Nanobody mutations at a strand and helix site on zebrafish MYLIP-A

The site on the zebrafish E3 ubiquitin-protein ligase MYLIP-A posed a mixed chemical problem. A strand offered backbone hydrogen bonding partners, while the helical surface beside it presented aromatic, aliphatic and charged side chains. A binder had to cover the nonpolar parts without leaving polar groups buried and unpaired. The structures and effects described here all came from a structure prediction model, not from measurement, and real binding may differ.

Target sequence: MLCHVTRPDAVVMEIEVDAKANGEDCLNKVCRKLGIIEVDYFGLQFSGSKGENLWLNLRNRISQQMDNLTPCRLRLRVKFFVEPHLILQEQTRHLFFMHVKEDLHRGHLRMCSEQAQELSALLAQAEFGDYNQNTAKYWYTELCGSEPNQTTINSIIAKHKALEGLSQASVEYQALQLVSSLEHYGVEWHWARDAEAQRLAIGVGPEGIAICRDDFSLVNRISYPIIQIATQSGKSVYLTVTKESSDSVVLLFKLISNRAASGLYRAITETHAFYRCDT

Starting nanobody (VHH) sequence: EVKLVESGGGLVQPGGSLRLSCAASGFTFSINTMSWYRQTPGKQRDLVADIDSEGSTKYADSVKGRFTISRDNTKNTVYLQMNSLKPEDTAVYYCTTDFKNYTMDVGTETYYWGQGTQVTVSS

This is the structural model for those sequences.
């Protein structure tokens, strides 16, 4: 079975696996080809028939999870983010950096203007090297996703010049340090509805779950220690949560499909399991 | 307590038919996807068919056109009508559901399976 695996930099890899291969067989081949031994940070994503963004279950057969297998279209993404100093391989940090670069380009990172200008300078140094007036004039617009004003461009130029002589690996590390300081670093977002059909954004992160309105304003925050049980039933995810009085409350999240509900359920259980070892 | 109980297996000649049933209890049957899997000795369980809460069905290529999955939400029962049976259909058939729990403090996930019913197609 042929898989087309798109890297965070949009480069497509062709990976052949057995017709009965599990998701981890494909992921291991991708990581081996890239020289990555820190496989546990990564996953493979695909699109569901209702536009869901889904993680391939690594323990299950690929053929049983996907609608199209000719070719099987997958995306290599960082699934679990950690502090940059915990990453052992430079190549692993490079893949984290490419993921962050794509998120900036797509406008998925929330940051103040100063941080965005600093990140833009780091990206420019990583991709193009030392500031050069002949090469800089167009790439800052490309990196920011829109045409910045001249004051913003001048600020980025000053920051870029201050990075002179730094290696690609050094500025990629600094970029990851900057992004790791952001409020929602390592948070995976899921759309849901509550029991009253109000639209919610559910953020699954290293320390717990953020329940937000559709504008991402915070409604409630639930840490993992107070969650007793996570349940999937059809299109719904239930969380049984302990209150201070030892009473239990059941929270309901309804998603667009069974696959989306499975996605939120697995995000909660797998994120908790992954970060439990660090605390 | 979640229970899934399969019935209707047996011995049948090639070209014959069987109808499997799975009675479910302990969860809200009508909102969950129900599935049939089969397993031959020494192999992993393979999906045969599933049916979601809206009646939408999916089949393995090896059984398309021969097997039909259906559900009766008033009886909390899922069925597998197996026609034109072949020797390669010989397996233990299991019923399962997408209903599942994860107990956070121990990190244990619970999936629910029936005990299985044997189907043997013998020439």
């Amino acid at each position: 079975m042929l898989c087309h695996v798109t890297r965070p930099d949009a480069v497509v890899m062709e990976i052949e696996v057995d017709a009965k291969a599990n998701g981890e067989d494909c992921l291991n081949k991708v990581c081996r080809k890239l020289g990555i031994i820190e496989v546990d940070y990564f996953g493979l994503q695909f699109s569901g028939s209702k536009g869901e963004n889904l993680w391939l279950n690594l323990r299950n057969r690929i053929s049983q999870q996907m609608d199209n297998l000719t070719p099987c279209r997958l995306r290599l993404r960082v699934k679990f983010f950690v502090e940059p100093h915990l990453i052992l391989q430079e190549q692993t940090r490079h893949l984290f950096f490419m993921h962050v670069k794509e998120d900036l380009h797509r406008g998925h990172l929330r940051m103040c203007s100063e941080q965005a200008q600093e990140l833009s300078a780091l990206l420019a140094q990583a991709e193009f090297g030392d500031y050069n007036q002949n090469t800089a004039k167009y790439w800052y617009t490309e990196l920011c996703g829109s045409e910045p004003n001249q004051t913003t461009i001048n600020s980025i130029i000053a920051k870029h010049k201050a990075l002179e002589g730094l290696s690609q690996a050094s500025v990629e590390y600094q970029a990851l340090q900057l992004v790791s300081s952001l409020e929602h670093y390592g948070v995976e977002w899921h759309w849901a509805r509550d029991a009253e059909a109000q639209r919610l954004a559910i953020g699954v992160g290293p320390e717990g779950i953020a329940i937000c309105r559709d504008d991402f304003s915070l409604v409630n925050r639930i840490s993992y220690p107070i969650i007793q049980i996570a349940t999937q039933s059809g299109k719904s995810v239930y969380l049984t949560v302990t209150k201070e009085s030892s009473d239990s409350v059941v929270l309901l999240f309804k998603l667009i499909s069974n696959r989306a509900a499975s996605g939120l359920y697995r995000a909660i259980t797998e994120t908790h399991a992954f970060y439990r070892c660090d605390t | 307590e979640v229970k899934l109980v399969e019935s209707g297996g047996g011995l049948v000649q090639p070209g014959g038919s069987l109808r499997l049933s799975c009675a479910a209890s302990g969860f809200t049957f009508s909102i969950n996807t129900m599935s049939w899997y089969r397993q031959t000795p020494g192999k992993q369980r393979d999906l045969v068919a599933d049916i979601d809460s809206e009646g939408s069905t999916k089949y393995a290529d090896s059984v398309k056109g021969r097997f039909t999955i259906s559900r009766d939400n008033t009886k909390n029962t899922v069925y597998l009508q197996m026609n034109s049976l072949k020797p390669e259909d010989t397996a233990v058939y299991y019923c399962t559901t997408d209903f599942k729990n994860y107990t956070m403090d121990v990190g244990t996930e619970t999936y629910y399976w029936g005990q299985g019913t044997q189907v043997t197609v013998s020439s």

Numbering ran sequentially along each chain, with no antibody scheme. Residues numbered above 200 belong to the target, and the rest belong to the binder unless marked otherwise. In the starting model, CDR3 paired its backbone with target Q228, A230 and Q232 and rested against Y265, T269 and H272. In CDR1, N32 held S233 and G234, and in CDR2, E54 formed a salt bridge with K235. Each candidate was built on the template, meaning the best design so far, and compared with it.

1. K100->N with G107->D: probably a worse binder, by prediction. In CDR3, N100 kept the hydrogen bonds to Q232 and the contact with Y265, but the shorter side chain no longer packed against Q232. G107 had only grazed R276, whereas D107 formed a salt bridge with it and a hydrogen bond to H272. Elsewhere, M104 lost Y224. The new charge pair apparently did not repay the lost packing, though the two mutations could not be judged separately. The starting design remained the template.

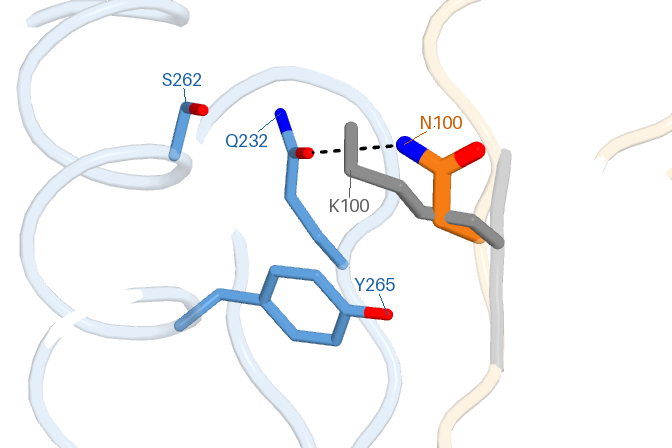
K100->N beside target Q232, S262 and Y265, with the old side chain gray, the new one orange and the target residues blue. The close-ups each come from a single predicted structure, whose polar contacts are dashed; the description keeps to bonds found in a majority of the models.

2. There was reason to expect that F99->W with Y102->N made binding weaker. W99 kept the phenylalanine's contacts with T231 and S233 and also reached Y238. N102 retained the backbone bond to A230 and still lay against Y265 and T269, while N32 let go of S233. Asparagine may have covered the helix less well than a ring, or the bulky indole may have disturbed CDR1. Neither mutation was kept.

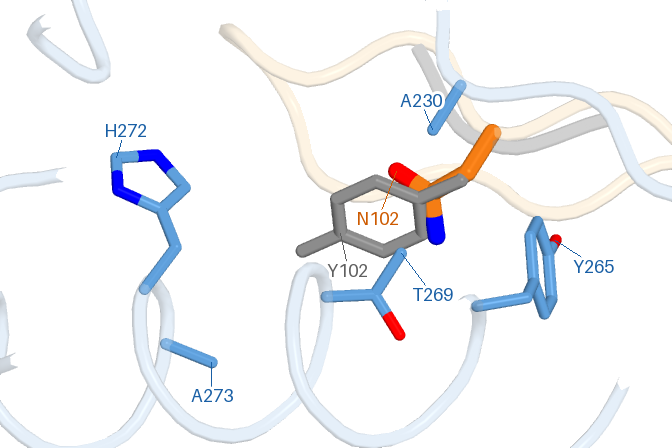
Y102->N among target A230, Y265, T269, H272 and A273.

3. Carrying F99->Y and M104->F, the nanobody was predicted to be a stronger binder than the template. Y99 sat on T231 and S233 as before. F104 kept the methionine's contacts with Y224, I227, Q228 and H272 and added I229, A230 and I268, although its backbone bond to R276 disappeared. Nearby, Y102 gained packing and a hydrogen bond with H272. A ring filling the largely nonpolar pocket between strand and helix was a plausible explanation, but neither mutation was tested alone. This candidate became the template.

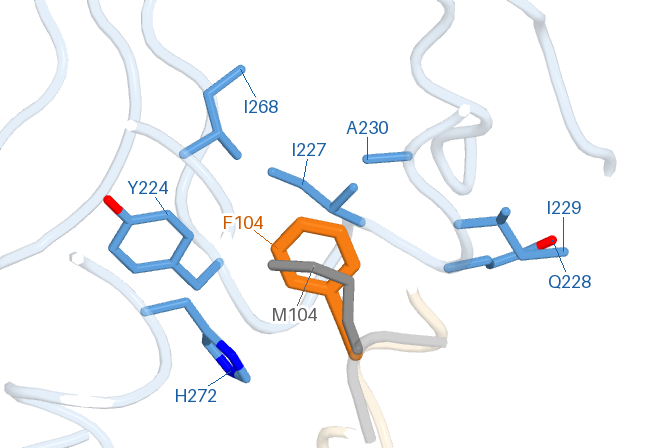
M104->F among target Y224, I227, Q228, I229, A230, I268 and H272.

4. Binding was modelled for the Y99->T variant, and the result was a large loss relative to the template. Threonine hydrogen bonded to S233 but gave up the ring's packing across T231 and S233. N101 also lost its hold on T231 and Y265, and N32 its bond to G234. This single mutation suggested that position 99 needed a broad side chain to cover the strand and support its neighbours. The template kept Y99.

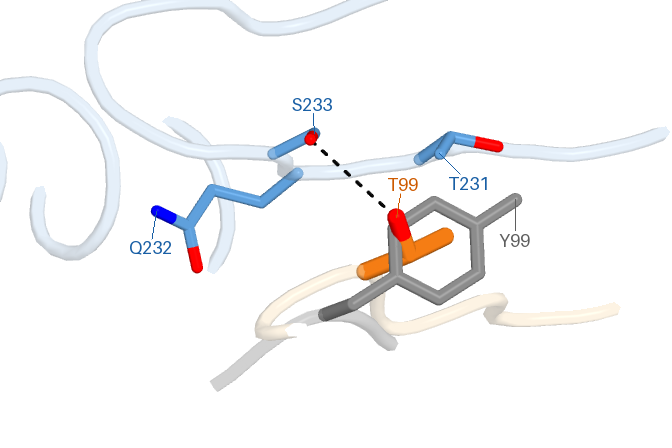
Y99->T beside target T231, Q232 and S233.

5. For the variant with I31->T and Y99->T, predicted binding deteriorated. In CDR1, I31 had rested on S233, while T31 only skimmed G234, K235 and N258. T99 both touched and hydrogen bonded to S233, but again missed T231. The loss was smaller than with Y99->T alone, so T31 may have softened it, although its own contacts did not show how. The template was unchanged.

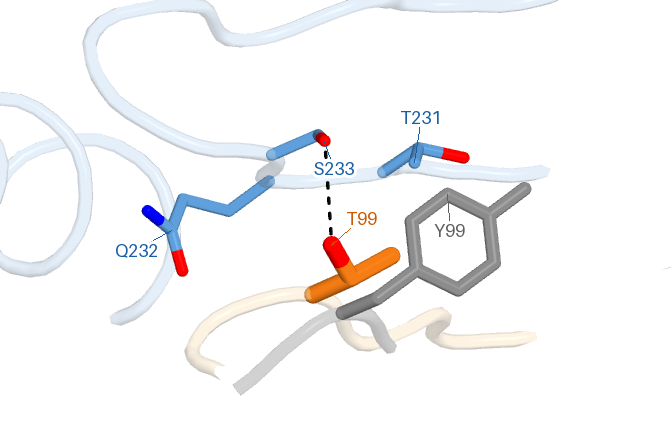
Y99->T in the candidate also carrying I31->T, with target T231, Q232 and S233.

6. K100->F with Y102->N: a far worse binder, as computed. In the template, K100 had engaged Q232 and Y265, and Y102 had covered Y265, T269 and H272. The model could not place the mutant reliably on the target, so its contacts could not be interpreted. Y102->N had now appeared in two losing pairs, which hinted at a need for the tyrosine without isolating it. Both mutations were dropped.

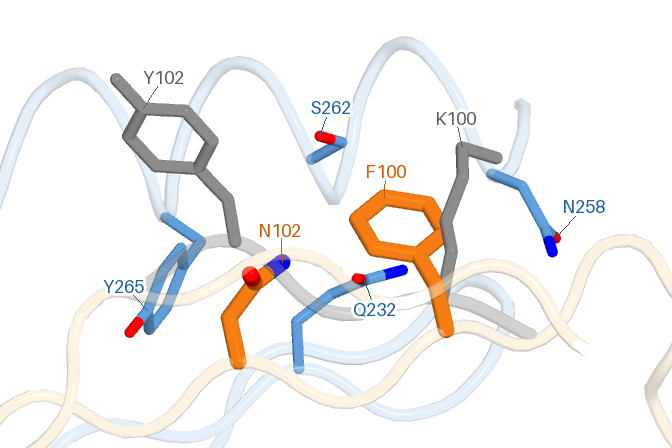
Y102->N and K100->F, with the old binder laid onto the new pose, near target Q232, N258, S262 and Y265.

7. There was reason to expect that K100->R with V106->E made binding slightly stronger. R100 preserved the hydrogen bonds to Q232 and the contact with Y265, and it gained a hydrogen bond to S262 while packing less on Q232. Its long side chain and guanidinium group plausibly helped it bridge strand and helix. E106, like the valine, bonded to R276 only through its backbone. Both mutations entered the template, with their shares of the small gain unresolved.

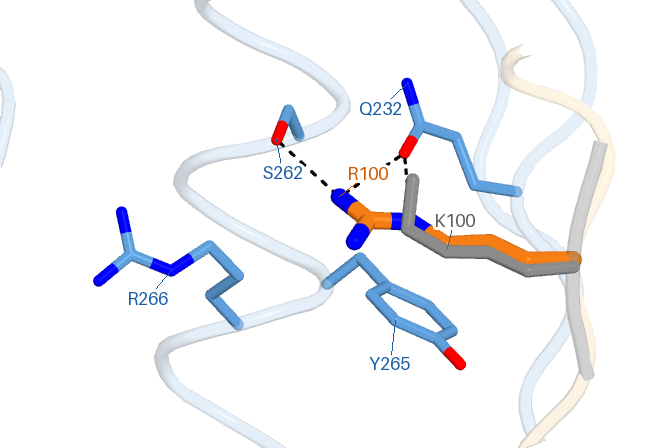
K100->R beside target Q232, S262, Y265 and R266.

8. Carrying N32->K, the nanobody was expected to be a far weaker binder than the template. Lysine still hydrogen bonded to S233, but lost the asparagine's packing there and its bond to the G234 backbone. The salt bridge between E54 and K235 also broke. A compact, neutral amide seemed to fit this target loop much better than a long cation placed near K235. N32 was retained.

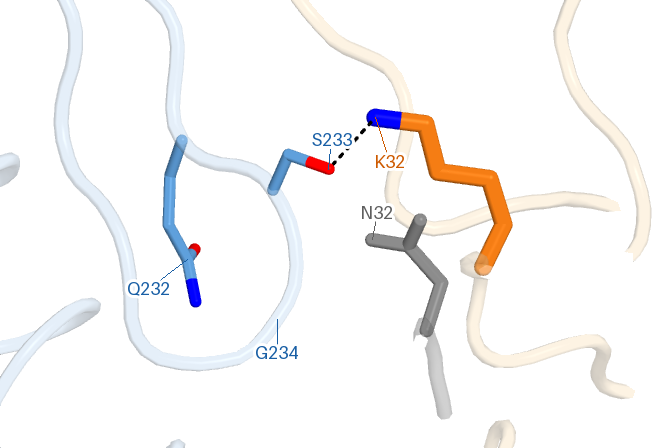
N32->K beside target Q232, S233 and G234.

9. Binding was computed for the N101->Y variant, and the result was approximate parity with the template. Y101 kept the contact with T231 and the backbone bond to Y265, and its ring also reached I229. Against that, N32 lost its bond to G234, and the Y102 backbone its bond to Y265. The position evidently had room for a ring, but gains and losses may have cancelled. The mutation was not carried forward.

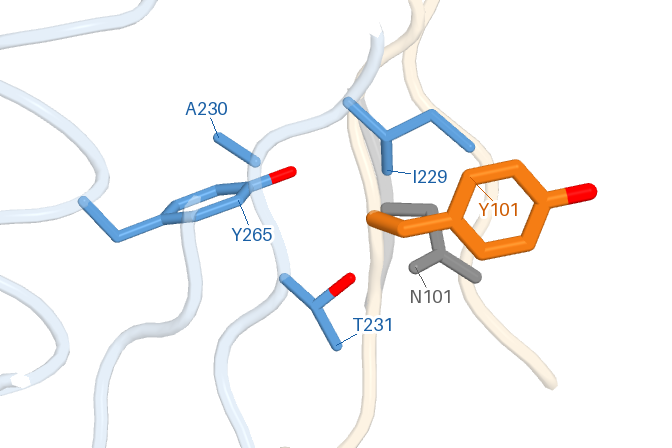
N101->Y beside target I229, A230, T231 and Y265.

10. For the variant with Y99->L and G107->D, modelled binding deteriorated. Leucine touched S233 but not T231, and N32 loosened its grip on S233 and G234. D107 again replaced glycine's marginal contact with a salt bridge to R276 and a hydrogen bond to H272. Taken with the threonine variants, this suggested that a flat ring mattered at 99, although a cost from D107 could not be excluded. The template stood.

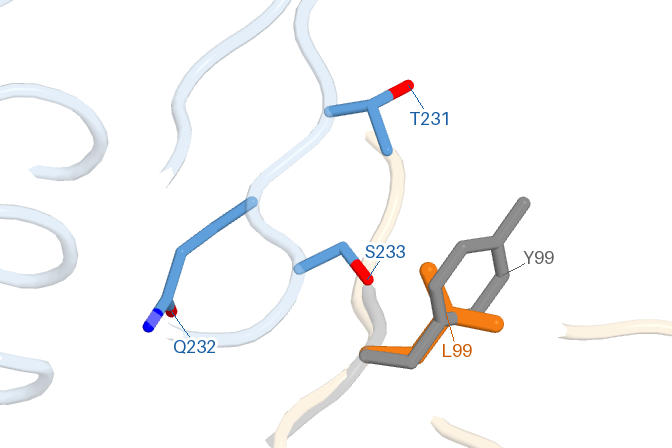
Y99->L beside target T231, Q232 and S233.

11. I31->D with N101->T: a better binder, by prediction. D31 stayed at the fringe near S233 and G234, much as isoleucine had in this template. T101 reproduced the asparagine's packing on T231 and backbone bond to Y265. E109 gained packing on Y265, while T33 lost its bond to N258 and framework D46 its salt bridge with target R61. These contacts did not explain the gain. The pair was adopted into the template.

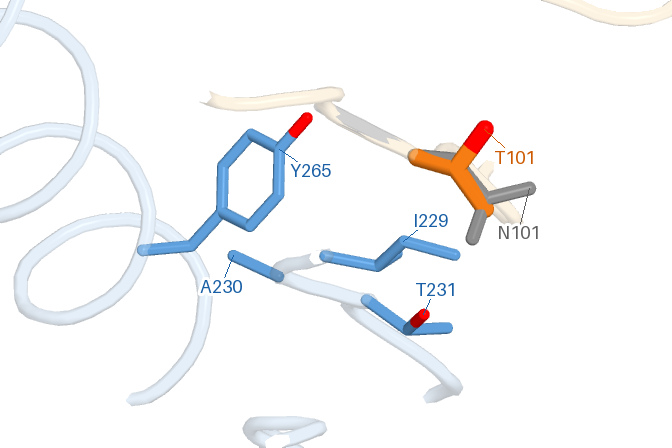
N101->T beside target I229, A230, T231 and Y265.

12. There was reason to expect that R100->F with F104->T made binding weaker. F100 kept the backbone pairing and lay against Q232 and Y265, but could not make the arginine's side-chain hydrogen bonds to Q232 and S262. T104 added bonds to the backbone of I227 and Q228, yet withdrew from Y224, I229, A230 and I268. Each mutation arguably put the other's preferred chemistry in place, nonpolar at a polar spot and polar in a greasy pocket. Neither was kept.

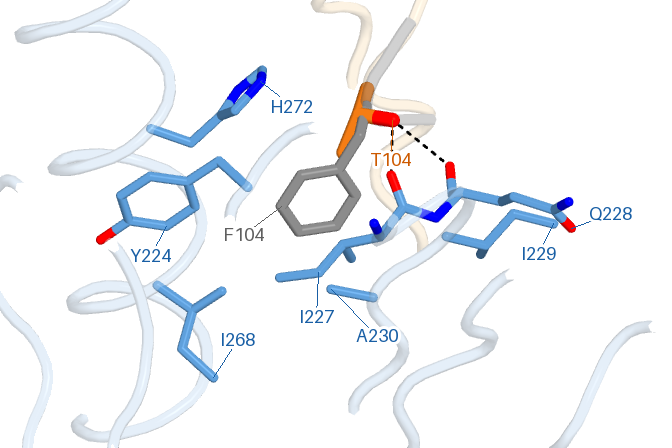
F104->T among target Y224, I227, Q228, I229, A230, I268 and H272.

13. Carrying G107->W and E109->L, the nanobody was predicted to bind about as well as the template. Where glycine had hardly met the target, W107 spread over H272, A273 and R276 and hydrogen bonded to H272. L109 stayed against Y265 but lacked the glutamate's hydrogen bond, and E106 lost its backbone bond to R276. The added surface may have offset the lost polar contacts, or neither mattered much. The template stayed as it was.

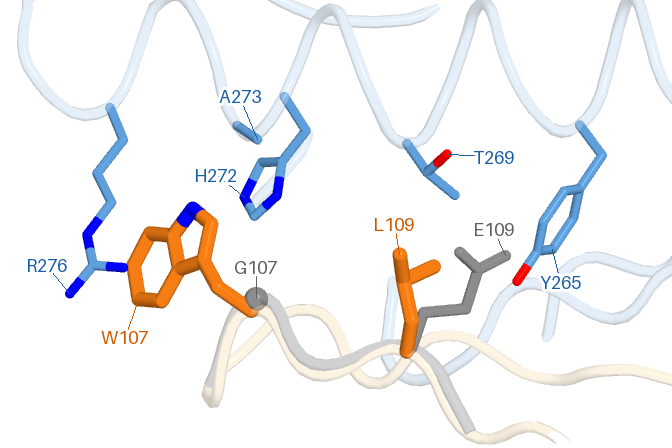
G107->W and E109->L near target Y265, T269, H272, A273 and R276.

14. Binding was modelled for the D98->Y variant, and the result was near parity with the template. At the start of CDR3, D98 had hydrogen bonded to N258, whereas Y98 only brushed Q232. R100 also lost its packing on Q232. The bond to N258 therefore appeared dispensable, and the ring brought no evident benefit. D98 was kept.

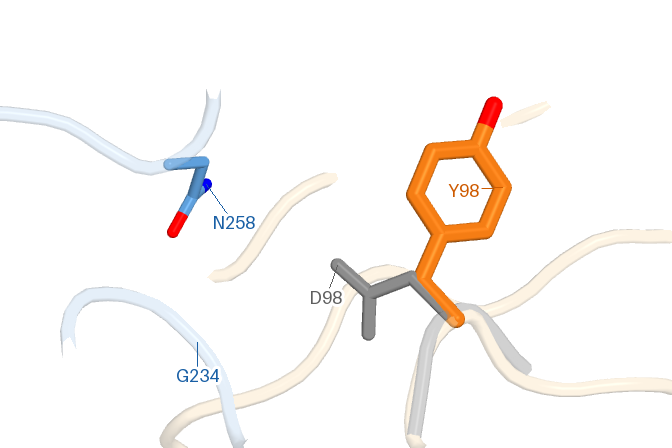
D98->Y near target G234 and N258.

The best design overall was candidate 11, which carried I31->D, F99->Y, K100->R, N101->T, M104->F and V106->E. It was predicted to bind far better than the start, and its interface was modelled with confidence.

Final sequence: EVKLVESGGGLVQPGGSLRLSCAASGFTFSDNTMSWYRQTPGKQRDLVADIDSEGSTKYADSVKGRFTISRDNTKNTVYLQMNSLKPEDTAVYYCTTDYRTYTFDEGTETYYWGQGTQVTVSS

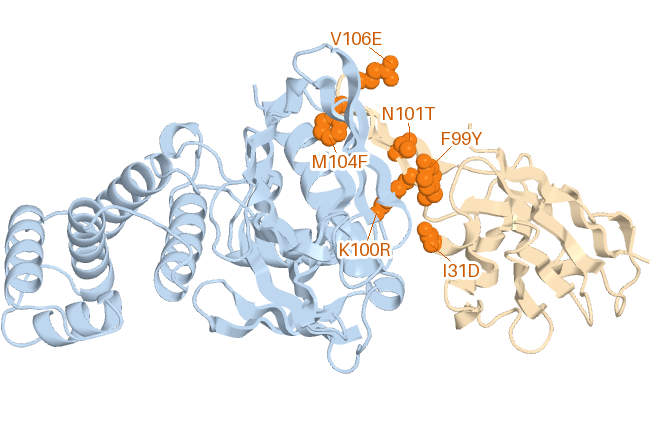
The whole final complex, with the target pale blue, the binder pale orange and the side chains that differ from the start as orange spheres.

For this target, the predictions favored a CDR3 whose backbone paired with the strand at Q228, A230 and Q232 and which carried three aromatic side chains. These were Y99 across T231 and S233, Y102 against Y265, T269 and H272, and F104 in the pocket lined by Y224, I227, I229 and I268. They also favored a long hydrogen bond donor at 100, reaching Q232 and S262, and a compact amide at 32, facing S233 and G234. The evidence was most direct for positions 32 and 99, since 100, 102 and 104 changed only in pairs.

Positions 98 and 101 each tolerated tyrosine, and the best design paired T101 with D31. The predictions argued against lysine at 32 and threonine at 99, and less directly against leucine at 99, phenylalanine or asparagine at 100, and small polar residues at 102 or 104. Extra contacts from 107 to H272 and R276 never accompanied a net gain, so the modelled results favored preserving the central packing over adding contacts at the rim.